# Nanobody variants against a Caulobacter recombinase domain protein

The target is a resolvase/invertase-type recombinase catalytic domain-containing protein from Caulobacter.

Target sequence: MKRVGYYRVPPAPGIFFSPAQEERLLLLGCEQVFSDRCLASGVVRPGLERALAALEPGGVLAAPSLHALGGDLVAVMDVVLKLRARDLHLLVQQPEIDTQADPGFFETCRALTAFNGERAMIRRAEAAMVARGVRGAGLKGLKGGVAPIEDEDD

Starting nanobody sequence: EVQLLESGGGLVQPGGSLRLSCAASGFTFSDYTDSWVRQAPGKGPEWVSGIRDDGSKTYYADSVKGRFTISRDNSKNTLYLQMNSLRAEDTAVYYCARYKRIDDNHSRRYRGQGTLVTVSS

Predicted starting complex, target first:
Amino acid sequence: MKRVGYYRVPPAPGIFFSPAQEERLLLLGCEQVFSDRCLASGVVRPGLERALAALEPGGVLAAPSLHALGGDLVAVMDVVLKLRARDLHLLVQQPEIDTQADPGFFETCRALTAFNGERAMIRRAEAAMVARGVRGAGLKGLKGGVAPIEDEDD
Amino acid sequence: EVQLLESGGGLVQPGGSLRLSCAASGFTFSDYTDSWVRQAPGKGPEWVSGIRDDGSKTYYADSVKGRFTISRDNSKNTLYLQMNSLRAEDTAVYYCARYKRIDDNHSRRYRGQGTLVTVSS
Repeated sequence: MKRVGYYRVPPAPGIFFSPAQEERLLLLGCEQVFSDRCLASGVVRPGLERALAALEPGGVLAAPSLHALGGDLVAVMDVVLKLRARDLHLLVQQPEIDTQADPGFFETCRALTAFNGERAMIRRAEAAMVARGVRGAGLKGLKGGVAPIEDEDD
Repeated sequence: EVQLLESGGGLVQPGGSLRLSCAASGFTFSDYTDSWVRQAPGKGPEWVSGIRDDGSKTYYADSVKGRFTISRDNSKNTLYLQMNSLRAEDTAVYYCARYKRIDDNHSRRYRGQGTLVTVSS
């Protein structure tokens, strides 16, 4: 299978698929479409795993949006890197992303994932330092500490 | 098993009209989306028009808007494409396509062998 579509359905009573999202994936040339519902505990995504299993190396996962791939940036990047590890490509309609035309997108996602992991280590080390110094500090004017906000802006 | 059969193609002069039909057999689910796709000689497939299973909304490519009308008759399990004001660039093999929900996480597109439309003087 060269191109398979995937999307996520907003959780609503009686709603199990999205005609609008399926139509968008038809426009991208998908002959099979897989989906998952956005559940609060949203850990298991059998639709995504079935979509990946239907693809052969060199195949394309098509999505109408980045949100279809995950609910936050880390989740999206994890899916993107999983595609690269399986020799698969990504096509997103909005924003326009096509890794067959621009494979550098994979390297950018790898770099951002590595940076995010490095930041997490630094933030843990800084929290440990603040905890050791808390007994003498006038911290009442700091909302969650200066470091968390300043680190997020880096 | 789902089978789709397009019909109604042929040779027509510019400015003329044709009505394409797509009969479905072997399966009659009401929860699928229908569309027409065309492929001109030497070109890739081009989406033409779509209609939701409940008929609530229709969609058209800019190249055919105002000239083509998609419709469906659920009692006959048939999809139609009315093509008016035909132009030479409308020459193509026309396919109907139907998405069918297989289960909660999966839909599959089916299409027929197509019907040839030739618009020529």

Nothing here is measured experimentally; structures and binding effects alike are computational predictions.

1. Q: In the starting binder, the first parent, Arg101 grazes target Phe16, Asp103 forms a salt bridge with target Arg50, and His106 hydrogen-bonds to target Gln32 and lies against Phe34. What is the predicted binding outcome of R101H/D103S/H106N? A: A large reduction, with no reliable bound pose. Losing the salt bridge and histidine ring probably contributes, though the three mutations cannot be separated here.

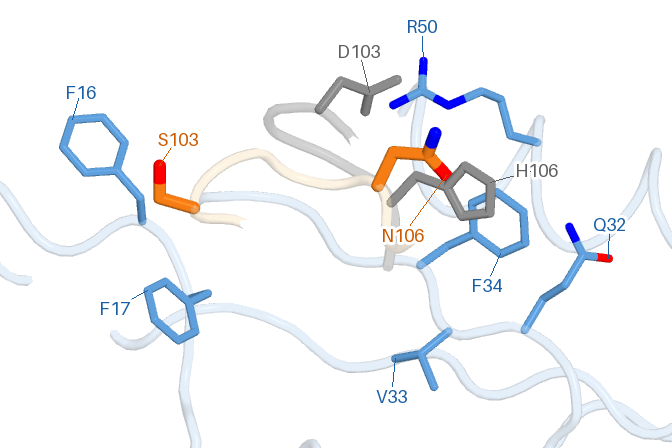
H106N and D103S near target Gln32, Phe34 and Arg50, with old side chains gray, new ones orange and target residues blue. Here and below, any dashes link polar atoms that lie close in one sampled model; the description keeps to bonds found in a majority of the models.

2. Q: Binder Thr33, in CDR1, brushes target Pro19. What is the net effect of T33A? A: A net loss in predicted binding. The model cannot place the variant confidently, and so faint an original contact explains little.

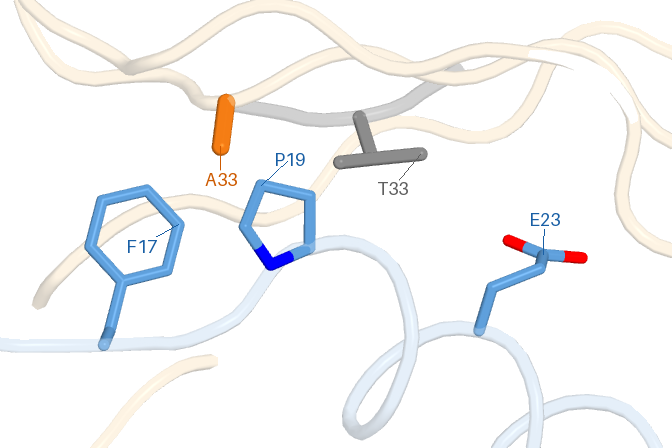
T33A with target Phe17, Pro19 and Glu23.

3. Q: Binder Arg108, in CDR3, has no steady partner on the target. Would the nanobody bind better or worse after R108T? A: Neither; it is predicted to be similar. Threonine only skims target Glu31 and Gln32, suggesting that this position contributes little in this pose. The parent stays.

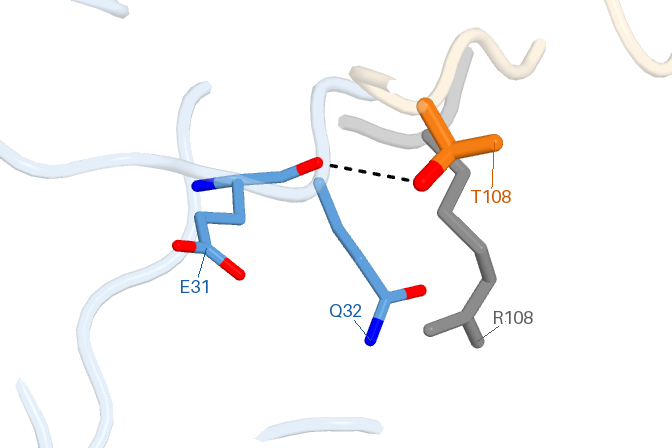
R108T beside target Glu31 and Gln32.

4. Q: In CDR3, Ser107 grazes target Glu22 and Val33, Arg108 is unengaged, and Arg109 rests on target Leu26. Does S107Y/R108Q/R109L leave the target bound more firmly than the parent does? A: No, less firmly, by prediction. No dependable pose emerges to show which mutation is responsible.

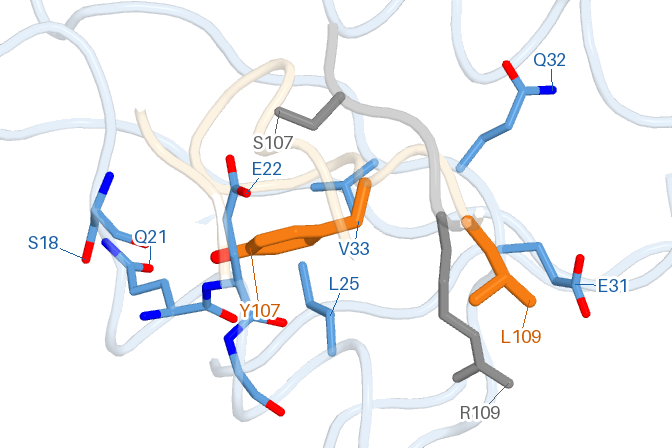
R109L and S107Y, laid onto the parent's pose, near target Glu22, Leu25, Glu31 and Val33.

5. Q: Binder Arg52, in CDR2, makes no lasting target contact. Is R52W likely to make the binder stickier? A: No, it is predicted to be less sticky. The variant's placement is uncertain, and the contacts leave the loss unexplained.

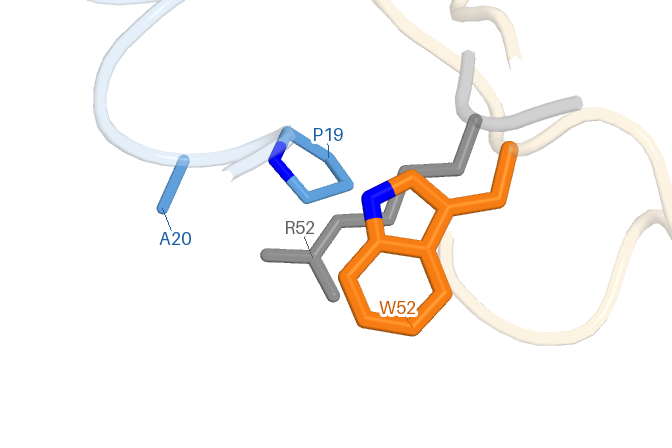
R52W near target Pro19 and Ala20.

6. Q: In CDR1, Thr33 brushes target Pro19 and Asp34 has no steady contact; in CDR3, Arg109 leans on target Leu26. Is T33A/D34M/R109M a stronger binder than the parent, or a weaker one? A: A far stronger one, as modelled, and it becomes the parent. The pose shifts: Ala33 meets target Glu23, Met34 skims target Leu26 and Leu27, and Met109 lies against target Leu26 and Glu31, bonding backbone to backbone with the latter. Binder Ser35 and Trp47 also engage target Leu26, and binder Pro45 reaches target Glu31, while binder Asn105 loses its hydrogen bond to target Asp36. Exchanging two charged residues for methionines plausibly suits this leucine patch. T33A alone is unfavorable, so the gain seems to need at least one methionine.

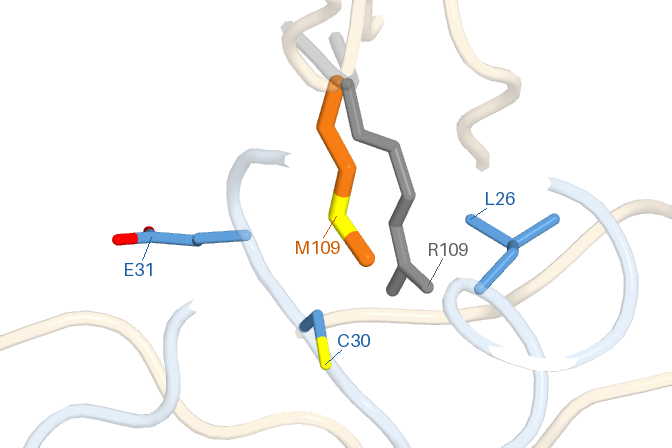
R109M with target Leu26, Cys30 and Glu31.

7. Q: Binder Arg52 now grazes target Glu23 and Leu27, and binder Asp53 sits near the like charge of that glutamate. In CDR3, Tyr99 nestles among target Glu22, Leu25, Leu26 and Val33, hydrogen-bonding to the Leu26 and Cys30 backbone. What is the binding outcome of R52W/D53S/Y99F? A: No meaningful predicted shift, so the parent stays. Trp52 covers target Glu23 and Leu27, Ser53 hydrogen-bonds to target Glu23, and Phe99 stays well packed but loses the hydrogen bonds. Gains and losses may cancel.

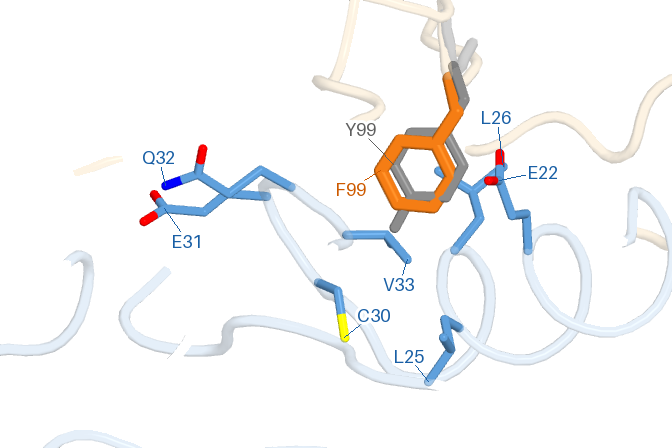
Y99F among target Glu22, Leu25, Leu26, Cys30 and Val33.

8. Q: Binder Arg101, in CDR3, lies against target Phe17 and forms a salt bridge with target Glu22. What is the net effect of R101F? A: A large net loss in computed binding. Phenylalanine still meets target Phe17 but cannot pair with the glutamate, so the charge appears to matter. A new bridge from binder Arg52 to target Glu23 does not compensate.

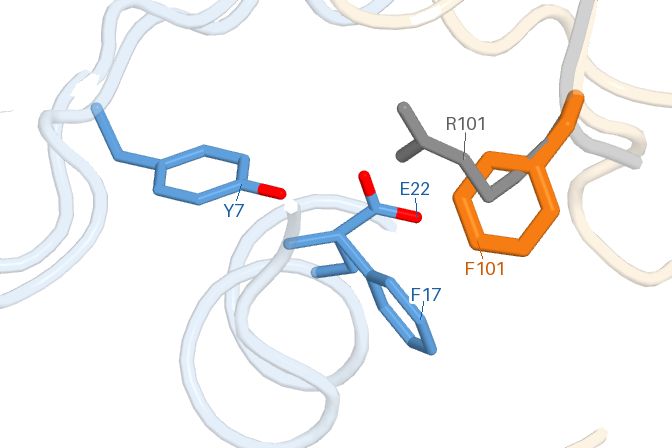
R101F with target Tyr7, Phe17 and Glu22.

9. Q: Binder His106, in CDR3, hydrogen-bonds to target Gln32 and rests against Phe34 and Arg50. Would the nanobody bind better or worse after H106G? A: Much worse, the prediction says. Glycine only brushes target Val33, Phe34 and Arg50. The ring probably supplies both a polar anchor and close packing, and glycine may also loosen the loop.

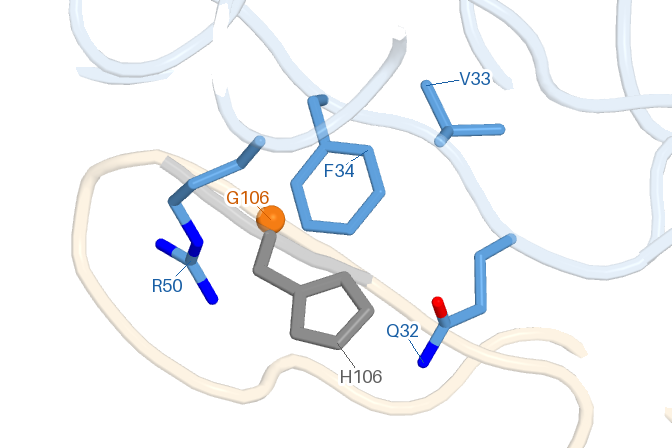
H106G beside target Gln32, Val33, Phe34 and Arg50.

10. Q: Binder Ala33 sits against target Glu23; in CDR2, Gly50 grazes target Leu27 and Tyr59 presses on it. Does A33E/G50D/Y59G hold the target more firmly than the parent does? A: No, far less firmly in the model. None of the new residues keeps a steady contact, the pose shifts, and binder Ser35 and Trp47 lose their packing and hydrogen bond, respectively, with target Leu26. Repulsion from target Glu23, a charge beside leucine and the missing aromatic ring could each contribute.

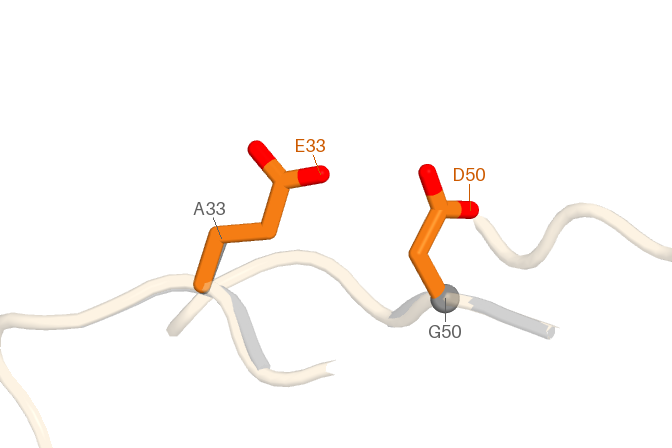
A33E and G50D, with the parent laid onto the new pose and no target residue close enough to draw.

11. Q: Binder Arg52 skims target Glu23 and Leu27, Tyr99 packs and hydrogen-bonds around target Leu26, and Ser107 bonds to target Glu22 and the Val33 backbone. Is R52V/Y99I/S107W likely to make the binder stickier? A: No, it is expected to be far less sticky. In a shifted pose, Val52 is unengaged and Ile99 retains only target Leu26. Trp107 keeps the backbone bond and adds packing but loses the bond to target Glu22. Isoleucine may be too short to replace the ring, though its effect is not isolated.

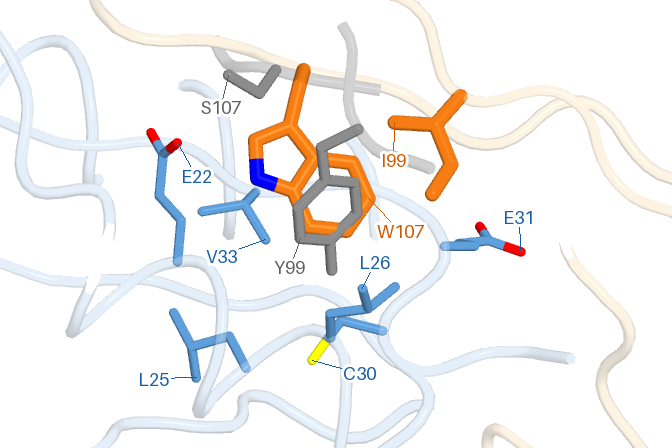
Y99I and S107W with target Glu22, Leu25, Leu26 and Val33.

12. Q: Binder Asp104, in CDR3, lightly touches target Phe16 and Ser35. Which better describes D104P, a stronger binder than the parent or a weaker one? A: A stronger one by prediction, and it becomes the parent. Proline makes similarly light contacts, adding target Phe17, while binder Pro45 leaves target Glu31. Contacts hardly explain the gain; proline may stiffen the loop in a suitable shape.

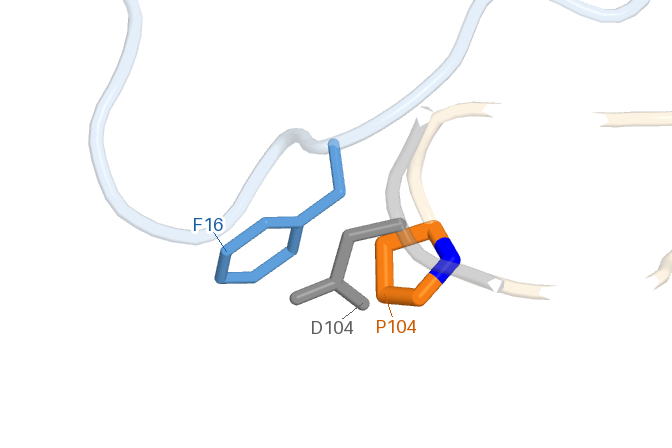
D104P beside target Phe16.

13. Q: In this parent, binder Arg52 forms a salt bridge with target Glu23. What is the binding outcome of R52W here? A: A large predicted reduction. Tryptophan spreads over target Glu23, Arg24 and Leu27, while binder Ala33 loses its contact with that leucine. The added packing apparently cannot replace the charge pair. In trial 7 there is no such bridge to lose, and the accompanying mutations may mask a cost.

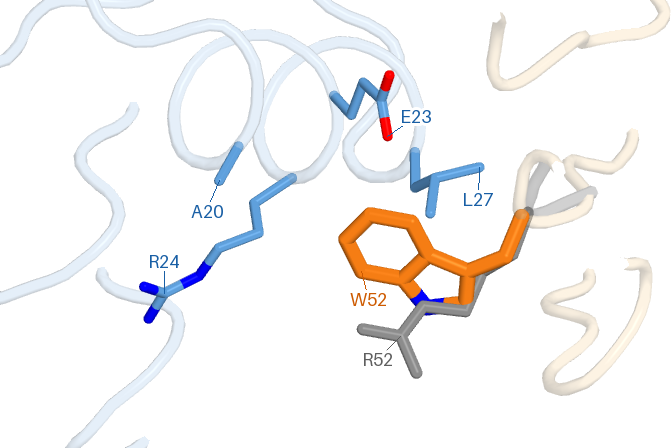
R52W with target Ala20, Glu23, Arg24 and Leu27.

14. Q: Binder Arg108 now lies along target Gln32 and hydrogen-bonds to it. What is the net effect of R108Y? A: A large net loss in modelled binding. Tyrosine only grazes target Glu31 and Gln32, probably lacking arginine's flexible reach. Unlike in trial 3, the arginine here has an interaction to give up.

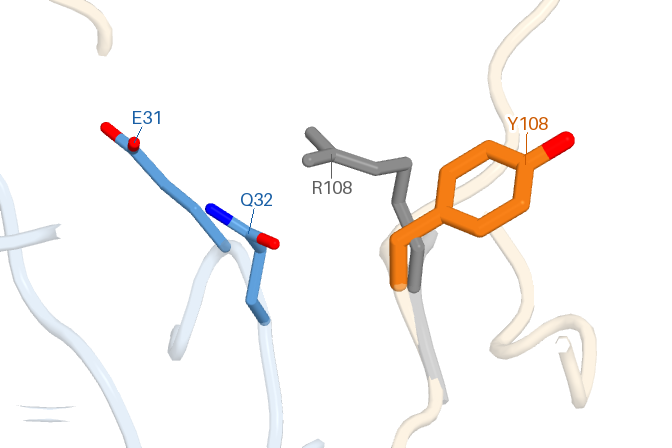
R108Y beside target Glu31 and Gln32.

15. Q: Binder Pro104 brushes target Phe16, Phe17 and Ser35. Would the nanobody bind better or worse after P104V? A: Neither; predicted binding is similar, and proline stays. Valine settles against target Phe16. That packing may offset lost rigidity, or either nonpolar residue may simply suit these aromatic neighbors better than aspartate.

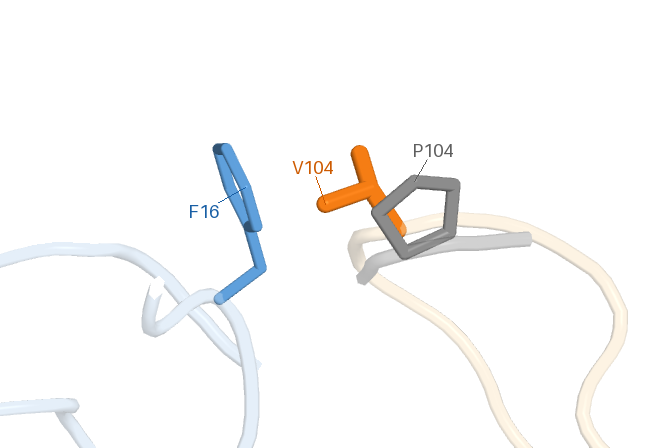
P104V beside target Phe16.

16. Q: Binder Ser35, in CDR1, sits against target Leu26. Does S35M leave the target bound more firmly? A: No, far less firmly, as computed. Methionine still meets that leucine, but binder Met109 no longer does. Binder Tyr99 also loses target Leu25, and binder Ser107 its bond to target Glu22. The longer side chain probably crowds a snug site.

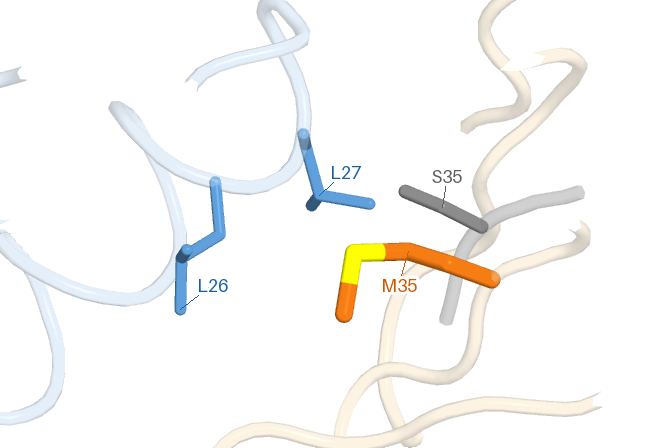
S35M with target Leu26 and Leu27.

The best design overall comes from trial 12. It carries T33A/D34M/D104P/R109M and is predicted to bind far better than the start.

Final sequence: EVQLLESGGGLVQPGGSLRLSCAASGFTFSDYAMSWVRQAPGKGPEWVSGIRDDGSKTYYADSVKGRFTISRDNSKNTLYLQMNSLRAEDTAVYYCARYKRIDPNHSRMYRGQGTLVTVSS

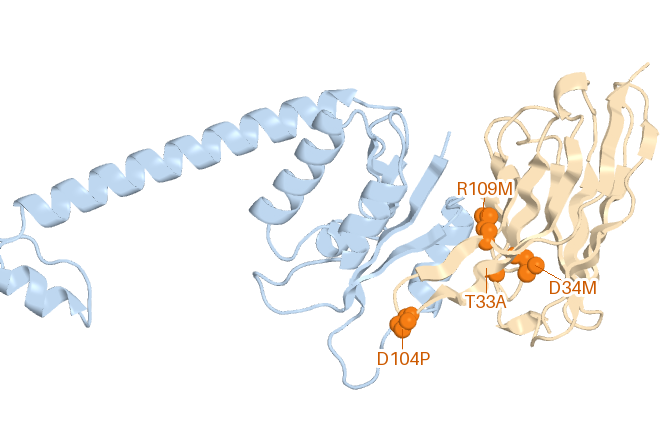
The final complex, with the target pale blue, the binder pale orange and side chains that differ from the start as orange spheres.

The predictions favor a binder that covers target Leu26 and Leu27 with closely fitting, uncharged side chains: small Ala33 and Ser35, aromatic Trp47, Tyr59 and Tyr99, and the jointly introduced Met34 and Met109. Phenylalanine at binder position 99 appears tolerable, at least in combination.

Around that patch, they favor complementary polar groups. Binder Arg101 and Arg52 pair with target Glu22 and Glu23, binder Asp103 pairs with target Arg50, and binder His106 and Arg108 hydrogen-bond to target Gln32. The backbones of binder Asn105, Ser107 and Met109 bond along target Ser35, Val33 and Glu31, with proline or valine preferred at binder position 104.

They disfavor extra bulk at binder position 35, glycine at 106, and aromatic replacements for the arginines at 52, 101 and 108. On evidence from combined mutations only, they also caution against acids at 33 and 50 and removing the rings at 59 and 99.